# Fitting a minibinder to a Rhodococcus RelE/ParE toxin

The surface covered by this binder is largely helical, with a cluster of arginines at one end, leucines and a proline near the middle, and aspartates among small residues at the other end. It belongs to a RelE/ParE family toxin from a type II toxin-antitoxin system of Rhodococcus.

Target sequence: MIESFADKETERVFHRQFSKKLPQDIQRIARRRLLLVDAATDINDLRVPPGNRLEKLAGDRAGQYSVRINDQYRICFTWRTTAAYNVEITDYH

The binder has 65 residues and meets the target with two helices.

Starting binder: PIPQREGESEREHLERAVDETYKRAIFAAVAYYMASGVSFEREDRLADRAVRARNEQLAARRALQ

Structure prediction before any mutation:
């Protein structure tokens, strides 16, 4: 379940609104991922489909998880019990 | 909406509705995720189904609180 977004552009994409700041071609893919993150109530729900490439992040992003959009973009968030917080589409190349 | 069963308490109904709507929301979200290579119109229909299932899940969780 998504409880908060880190930015307005990610929130716009989640609500099927167009973002001028993000590449058009990743917005439909990101929306699919965001709806799955929102439906999940256990972090392990996000291990399927395997294309998510669910990863617990380290270093500067320790305590976050990511779900893959493509080779350049990911969805990053913190997870607490049943919910995702500070969800953002991140340029992560 | 998930209808209440005969003999089911309000609390039991709400708990079952949360579980059932959660399962439906996950299934619909996975179906939408897996819709690669389909037409935009078919993709949008799957997205609408996933959003409806998610909204039912939210409503069920809110009612249980």
């Amino acid at each position: 379940m998504i409880e908060s977004f880190a930015d307005k552009e990610t929130e716009r994409v989640f609500h099927r609104q167009f973002s001028k700041k993000l590449p058009q071609d990743i917005q439909r893919i990101a929306r699919r991922r965001l709806l799955l993150v929102d439906a999940a109530t256990d972090i392990n729900d996000l291990r399927v489909p395997p294309g998510n490439r669910l990863e617990k992040l380290a270093g500067d992003r320790a305590g976050q998880y990511s779900v893959r959009i493509n080779d350049q973009y990911r969805i990053c968030f913190t997870w607490r019990t049943t919910a995702a917080y500070n969800v953002e589409i991140t340029d992560y190349h | 909406p998930i209808p209440q069963r005969e003999g089911e308490s309000e609390r039991e109904h709400l708990e079952r509705a949360v579980d059932e709507t959660y399962k439906r929301a996950i299934f619909a979200a996975v179906a939408y995720y897996m819709a690669s290579g389909v037409s935009f119109e078919r993709e949008d229909r799957l997205a609408d189904r996933a959003v409806r299932a998610r909204n039912e899940q939210l409503a069920a969780r809110r009612a249980l609180q």

All structures and binding outcomes described here are computed rather than measured. Each variant is made from the best design so far, called the parent sequence, and its replacements are carried forward only where stated.

## F40R

Binder Phe40, in helix 2, rests against target Arg28. In the presence of F40R, predicted binding appears unaffected, and the parent sequence stands. The new arginine still lies against target Arg28, so retained packing may offset the repulsion between like charges.

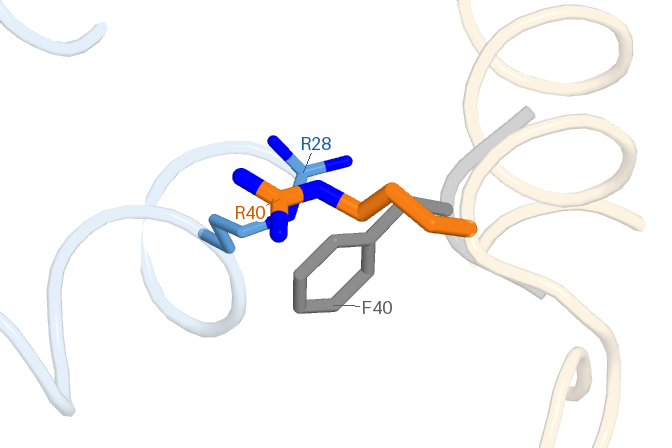
F40R beside target Arg28, with the old side chain gray, the new one orange and the target's residues blue. The close-ups each come from a single predicted structure, whose polar contacts are dashed; the text counts only contacts that most of the models share.

## I26D and A50S

Binder Ile26, in helix 1, contacts target Ala39 and Asp45, while Ala50, in helix 2, grazes target Leu35. With I26D and A50S on the binder, predicted binding is far down. No reliable complex emerges. Placing a carboxylate near target Asp45 is a plausible cause, although the two replacements are not separated.

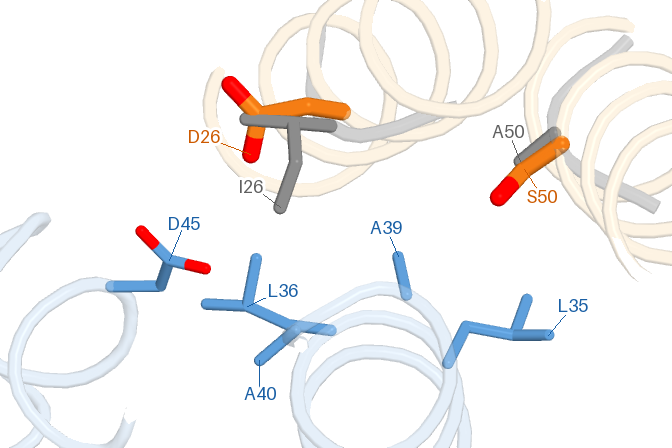
I26D and A50S laid onto the parent's pose, with target Leu35, Leu36, Ala39, Ala40 and Asp45.

## S36W and R54N

Ser36, in the binder's loop, lightly touches target Arg32, and Arg54, in helix 2, forms a salt bridge with target Asp38. Built from the parent sequence, the S36W/R54N variant is predicted to be much the weaker binder. Its placement is uncertain. Asparagine cannot supply the positive charge, and tryptophan may crowd the loop.

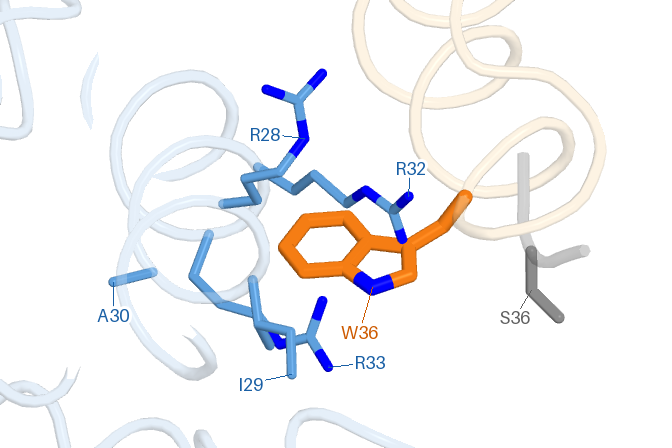
S36W laid onto the parent's pose, near target Arg28, Arg32 and Arg33.

## A47D

Binder Ala47, in helix 2, just reaches target Arg16. In modelled binding, the A47D variant is improved, and it becomes the parent sequence.

The aspartate lies against target Arg16 and forms salt bridges with both it and target Arg31. This pairing apparently outweighs losses elsewhere: binder Asp44 and Asp48 give up their bridges to target Arg28 and Arg16, respectively, and binder Val51 loosens from target Leu35.

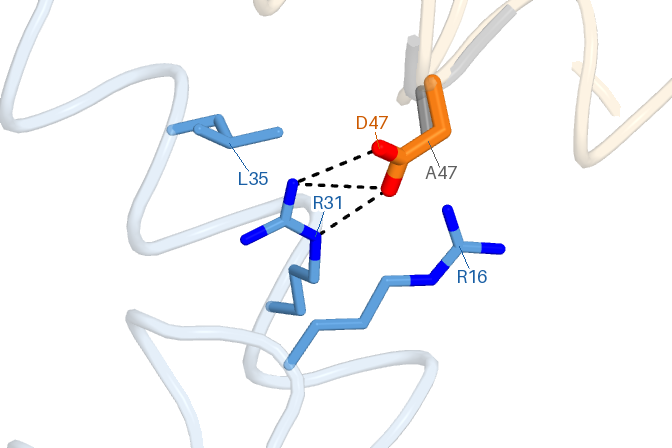
A47D with target Arg16, Arg31 and Leu35.

## E43A and A50K

Binder Glu43, in helix 2, pairs with target Arg28 and Arg32, while binder Ala50 skims target Leu35. The binder with E43A and A50K is expected to bind far less avidly than the parent sequence. It docks differently, with the alanine scarcely reaching target Arg32 and the lysine finding no lasting partner. Removing an acid and adding a base probably suits this arginine-rich region poorly.

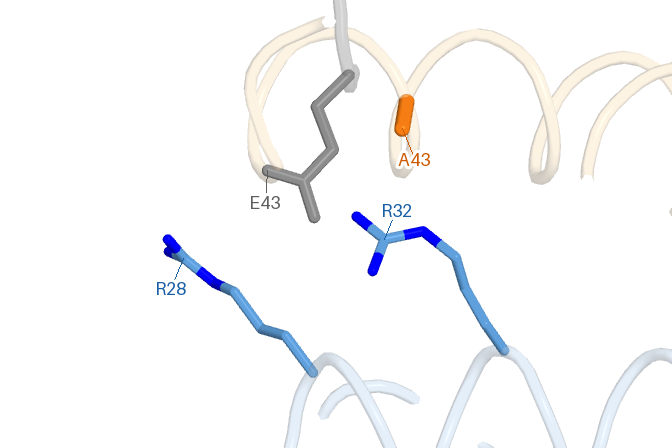
E43A with target Arg28 and Arg32.

## M34F and D47N

Binder Met34, in helix 1, leans on target Pro49, and binder Asp47 bridges target Arg16 and Arg31. In the presence of M34F and D47N, predicted binding appears diminished.

Phenylalanine keeps the proline contact. Asparagine touches target Arg16 and hydrogen-bonds to Arg31, but the salt bridges are gone, and binder Tyr33 and Ala35 also lose contacts. The missing charge is a likely cause, though phenylalanine may contribute.

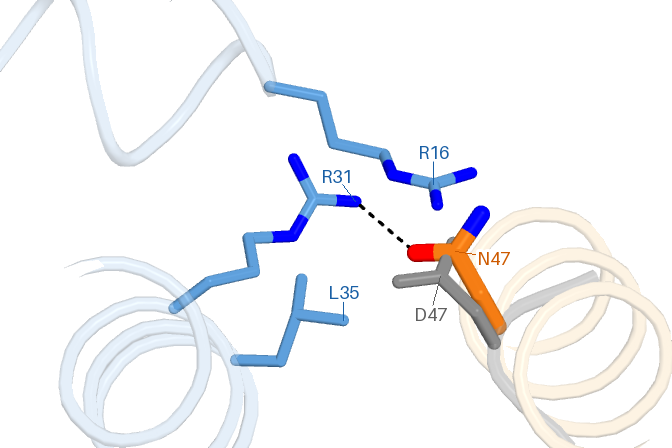
D47N with target Arg16, Arg31 and Leu35.

## A35Q

Ala35, in the binder's loop, hydrogen-bonds through its backbone to target Arg32. With A35Q on the binder, computed binding is sharply down. Glutamine makes no consistent contact, and the binder shifts, moving its Tyr22 from target Thr41 and Asp45 to Asp38 and Ala39. The loop may be unable to accommodate the longer side chain in its former position.

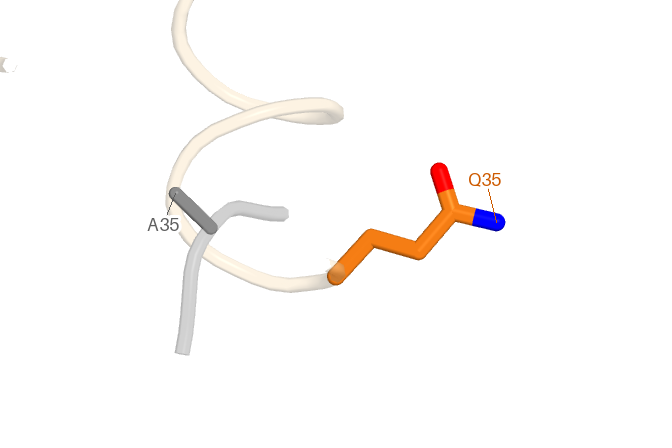
A35Q, with no target residue close enough to be drawn.

## M34D and D48E

Binder Met34 rests on target Pro49, whereas Asp48, in helix 2, now has no regular partner. The M34D/D48E variant is predicted to be a stronger binder than the parent sequence, and both replacements are kept.

Binder Asp34 only brushes the proline, and Glu48 has no stable target contact. Binder Tyr32 gains packing against target Arg31, while binder Tyr33 and Ala35 lose hydrogen bonds to target Arg33 and Arg32. These contacts do not readily explain the gain, though added negative charge near a basic surface may help.

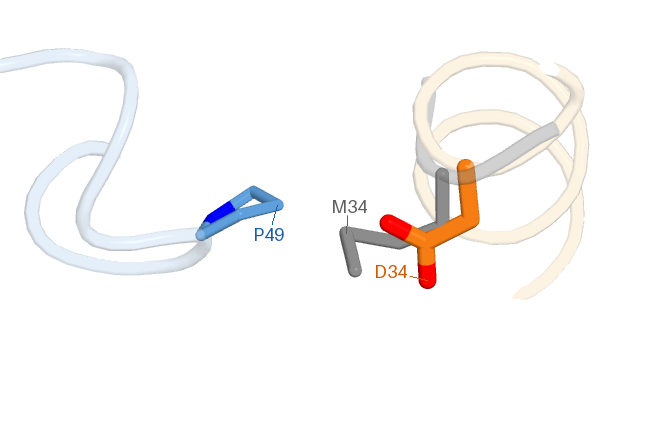
M34D beside target Pro49.

## Y33M and Q57Y

Binder Tyr33, in helix 1, contacts target Arg33, Leu36 and Pro49 and hydrogen-bonds to Asn52. Binder Gln57, in helix 2, hydrogen-bonds to the backbone of target Ala39. In predicted binding, the Y33M/Q57Y variant is improved, and it becomes the parent sequence.

Methionine settles among target Arg32, Arg33, Leu36 and Pro49, and the new tyrosine lies on target Thr41. Binder Tyr22 gains contact with target Ala40 and a hydrogen bond to the Thr41 backbone, although binder Ile26 and Tyr32 lose some packing. A better nonpolar fit may repay the lost hydrogen bonds, but neither replacement can be credited alone.

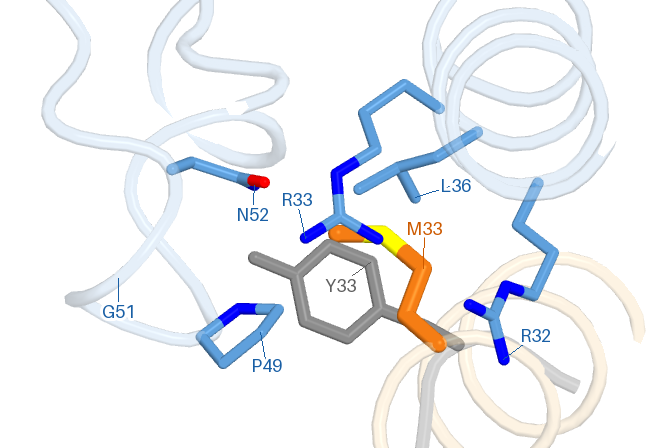
Y33M among target Arg32, Arg33, Leu36, Pro49 and Asn52.

## D44E and R54S

In binder helix 2, Asp44 now pairs with target Arg16, and Arg54 with target Asp38. The binder with D44E and R54S is expected to bind far less avidly than the parent sequence. Glutamate preserves its bridge, but serine hardly reaches target Asp38, and the binder slides, drawing its Tyr22 off target Ala40 and Thr41. Loss of the arginine seems the likelier cause.

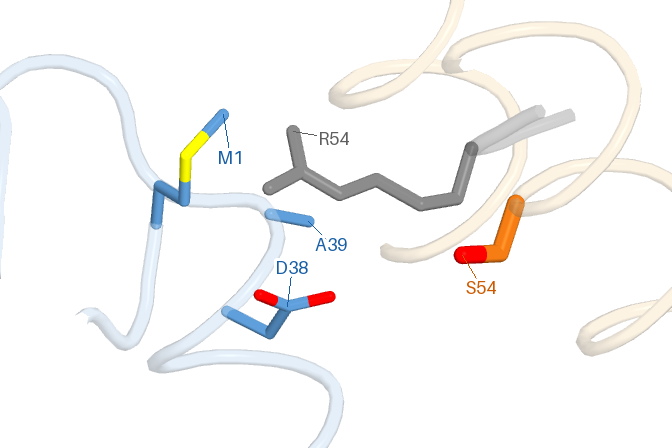
R54S with target Met1, Asp38 and Ala39.

## F40Y and D47E

Binder Phe40 lies against target Arg28, and binder Asp47 pairs with target Arg16 and Arg31. In the presence of F40Y and D47E, modelled binding appears greatly diminished. There is no dependable structure to interpret. Charge is conserved, so the longer acid or the added hydroxyl may fit poorly.

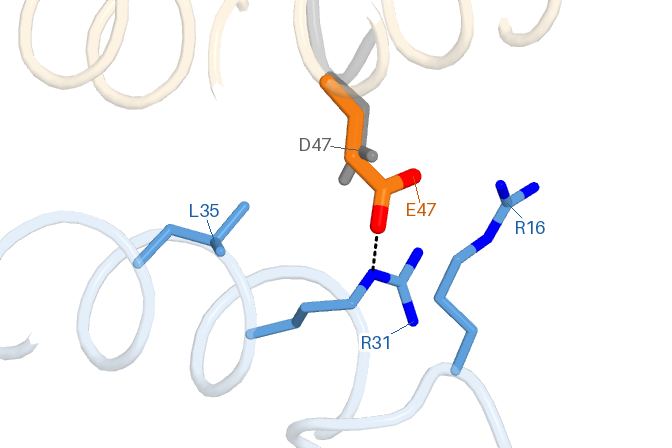
D47E laid onto the parent's pose, with target Arg16, Arg31 and Leu35.

## Y22H and E43D

Binder Tyr22, in helix 1, covers target Ala40, Thr41 and Asp45, hydrogen-bonding to the latter two, while binder Glu43 pairs with target Arg28. With Y22H and E43D on the binder, predicted binding is far below that of the parent sequence.

The aspartate bridges target Arg28 and Arg32. Histidine hydrogen-bonds to target Thr41 and the Ala39 backbone but misses Asp45, and binder Ile26 and Tyr57 leave target Ala40 and Thr41. Since the acid remains paired, the smaller ring is the more probable cause.

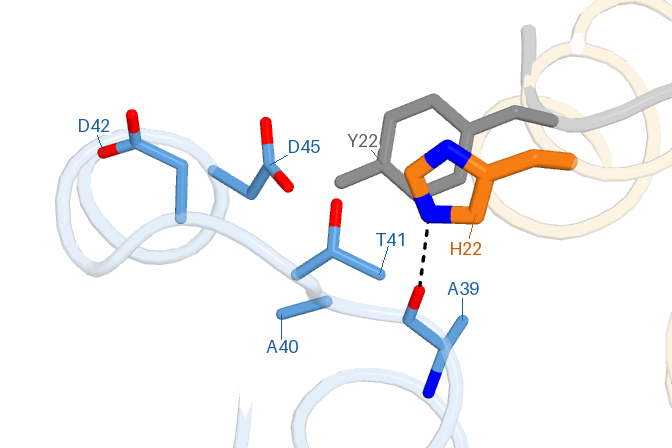
Y22H with target Ala39, Ala40, Thr41, Asp42 and Asp45.

## D44V and R54Y

Binder Asp44 and Arg54 form salt bridges with target Arg16 and Asp38, respectively. Built from the parent sequence, the D44V/R54Y variant is predicted to be by far the weaker binder. It sits differently, and neither new side chain holds a target contact. The two ion pairs may help to set the position of helix 2.

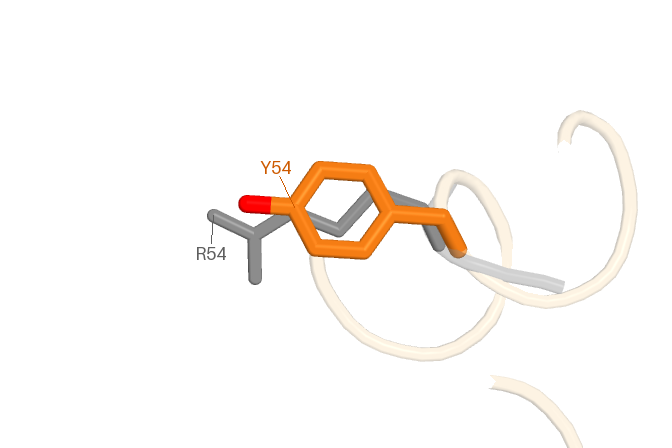
R54Y, with the parent binder laid onto the new pose and no target residue near enough to draw.

## R54F and Y57Q

Binder Arg54 pairs with target Asp38, and binder Tyr57 rests on target Thr41. In computed binding, the R54F/Y57Q variant is severely impaired. It cannot be placed with confidence. Earlier parents dock with glutamine at position 57, so suspicion falls mainly on the uncharged ring replacing arginine.

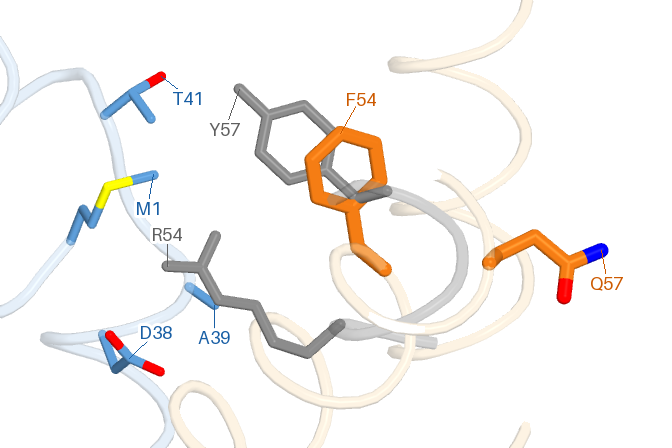
R54F and Y57Q laid onto the parent's pose, with target Met1, Asp38, Ala39 and Thr41.

## V51E

Binder Val51, in helix 2, makes only glancing contact with target Arg31 and Leu35. The binder with V51E is expected to bind much less avidly than the parent sequence. No trustworthy arrangement is found. A carboxylate here may be partly buried against the leucine or repelled by binder Asp47, one helical turn away.

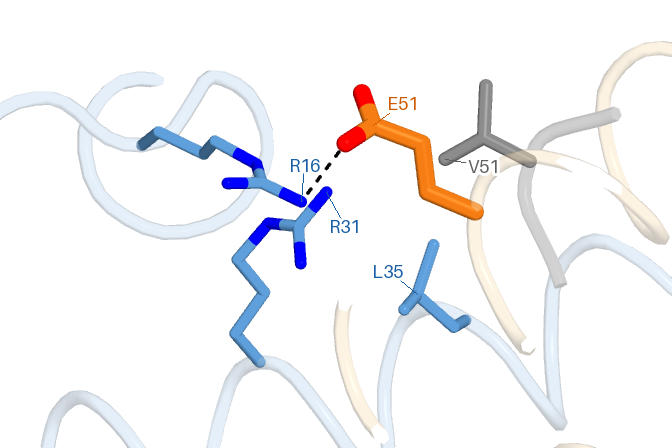
V51E with target Arg16, Arg31 and Leu35.

## Y32W and R54K

Binder Tyr32, in helix 1, lies across target Arg32 and Leu35, while binder Arg54 engages target Asp38. In the presence of Y32W and R54K, predicted binding appears greatly diminished. The binder relocates, bringing tryptophan to target Pro50 and Gly51, and lysine to target Leu36, Asp45, Val48 and Pro49. The larger ring may not fit, or lysine may fail to reproduce arginine's pairing geometry.

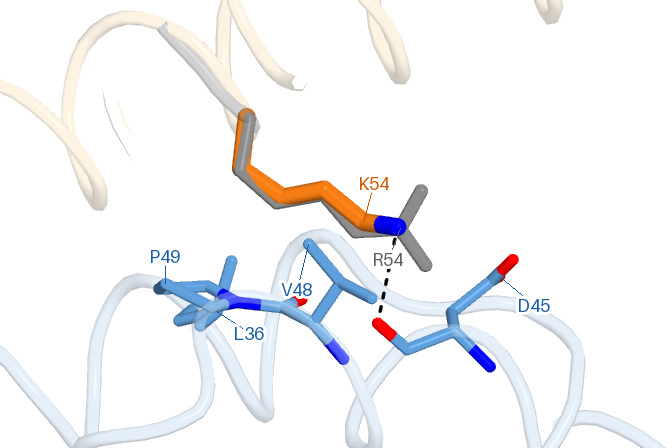
R54K with target Leu36, Asp45, Val48 and Pro49, the parent binder laid onto the new pose.

## R54L and R61H

Binder Arg54 bridges to target Asp38, and Arg61, farther along helix 2, grazes target Thr41. In modelled binding, the R54L/R61H variant is heavily impaired. No convincing complex forms, plausibly because leucine offers the aspartate neither charge nor a side-chain hydrogen bond, though the histidine may also matter.

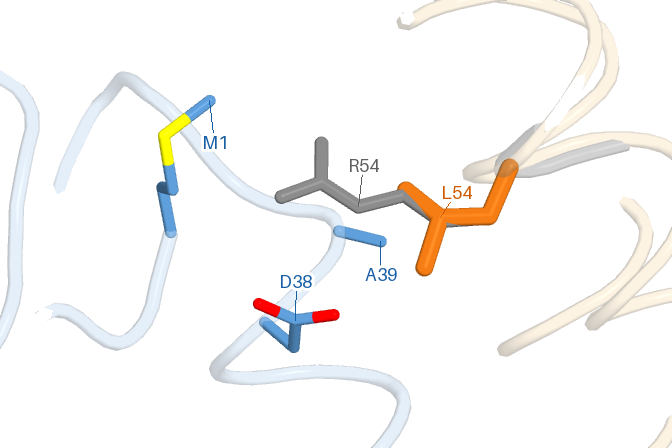
R54L laid onto the parent's pose, with target Met1, Asp38 and Ala39.

## The design with Y33M, M34D, A47D, D48E and Q57Y

The best design carries these five replacements. It is predicted to bind far better than the starting binder, and its interface is modelled with confidence.

Final binder: PIPQREGESEREHLERAVDETYKRAIFAAVAYMDASGVSFEREDRLDERAVRARNEYLAARRALQ

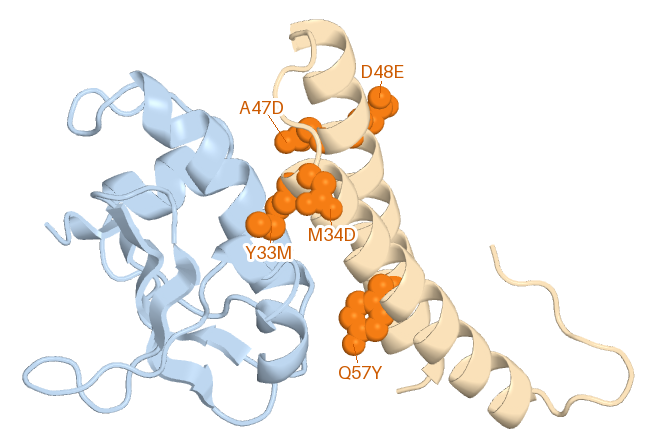
The final complex, with the target pale blue, the binder pale orange and side chains that differ from the start as orange spheres.

## What the target wants from a binder

The predictions favor acids at binder positions 43, 44 and 47, facing target Arg28, Arg16 and Arg31. Aspartate at 47 has the clearest support, since it helps as a single replacement. They also favor binder Arg54 opposite target Asp38: every variant lacking it fares far worse, although each carries a second change.

On binder helix 1, the favored side chains are tyrosine at 22, reaching target Thr41 and Asp45, and nonpolar or aromatic residues at 26, 29, 30, 32 and 33, covering target Leu35, Leu36, Ala39 and Pro49. Binder Met33 and Tyr57 are supported only as a pair, as are Asp34 and Glu48.

The predictions disfavor glutamine at binder position 35, glutamate at 51 and probably an acid at 26. Negative charge thus appears useful where it meets the target's arginines, and costly where it intrudes on the nonpolar middle of the site.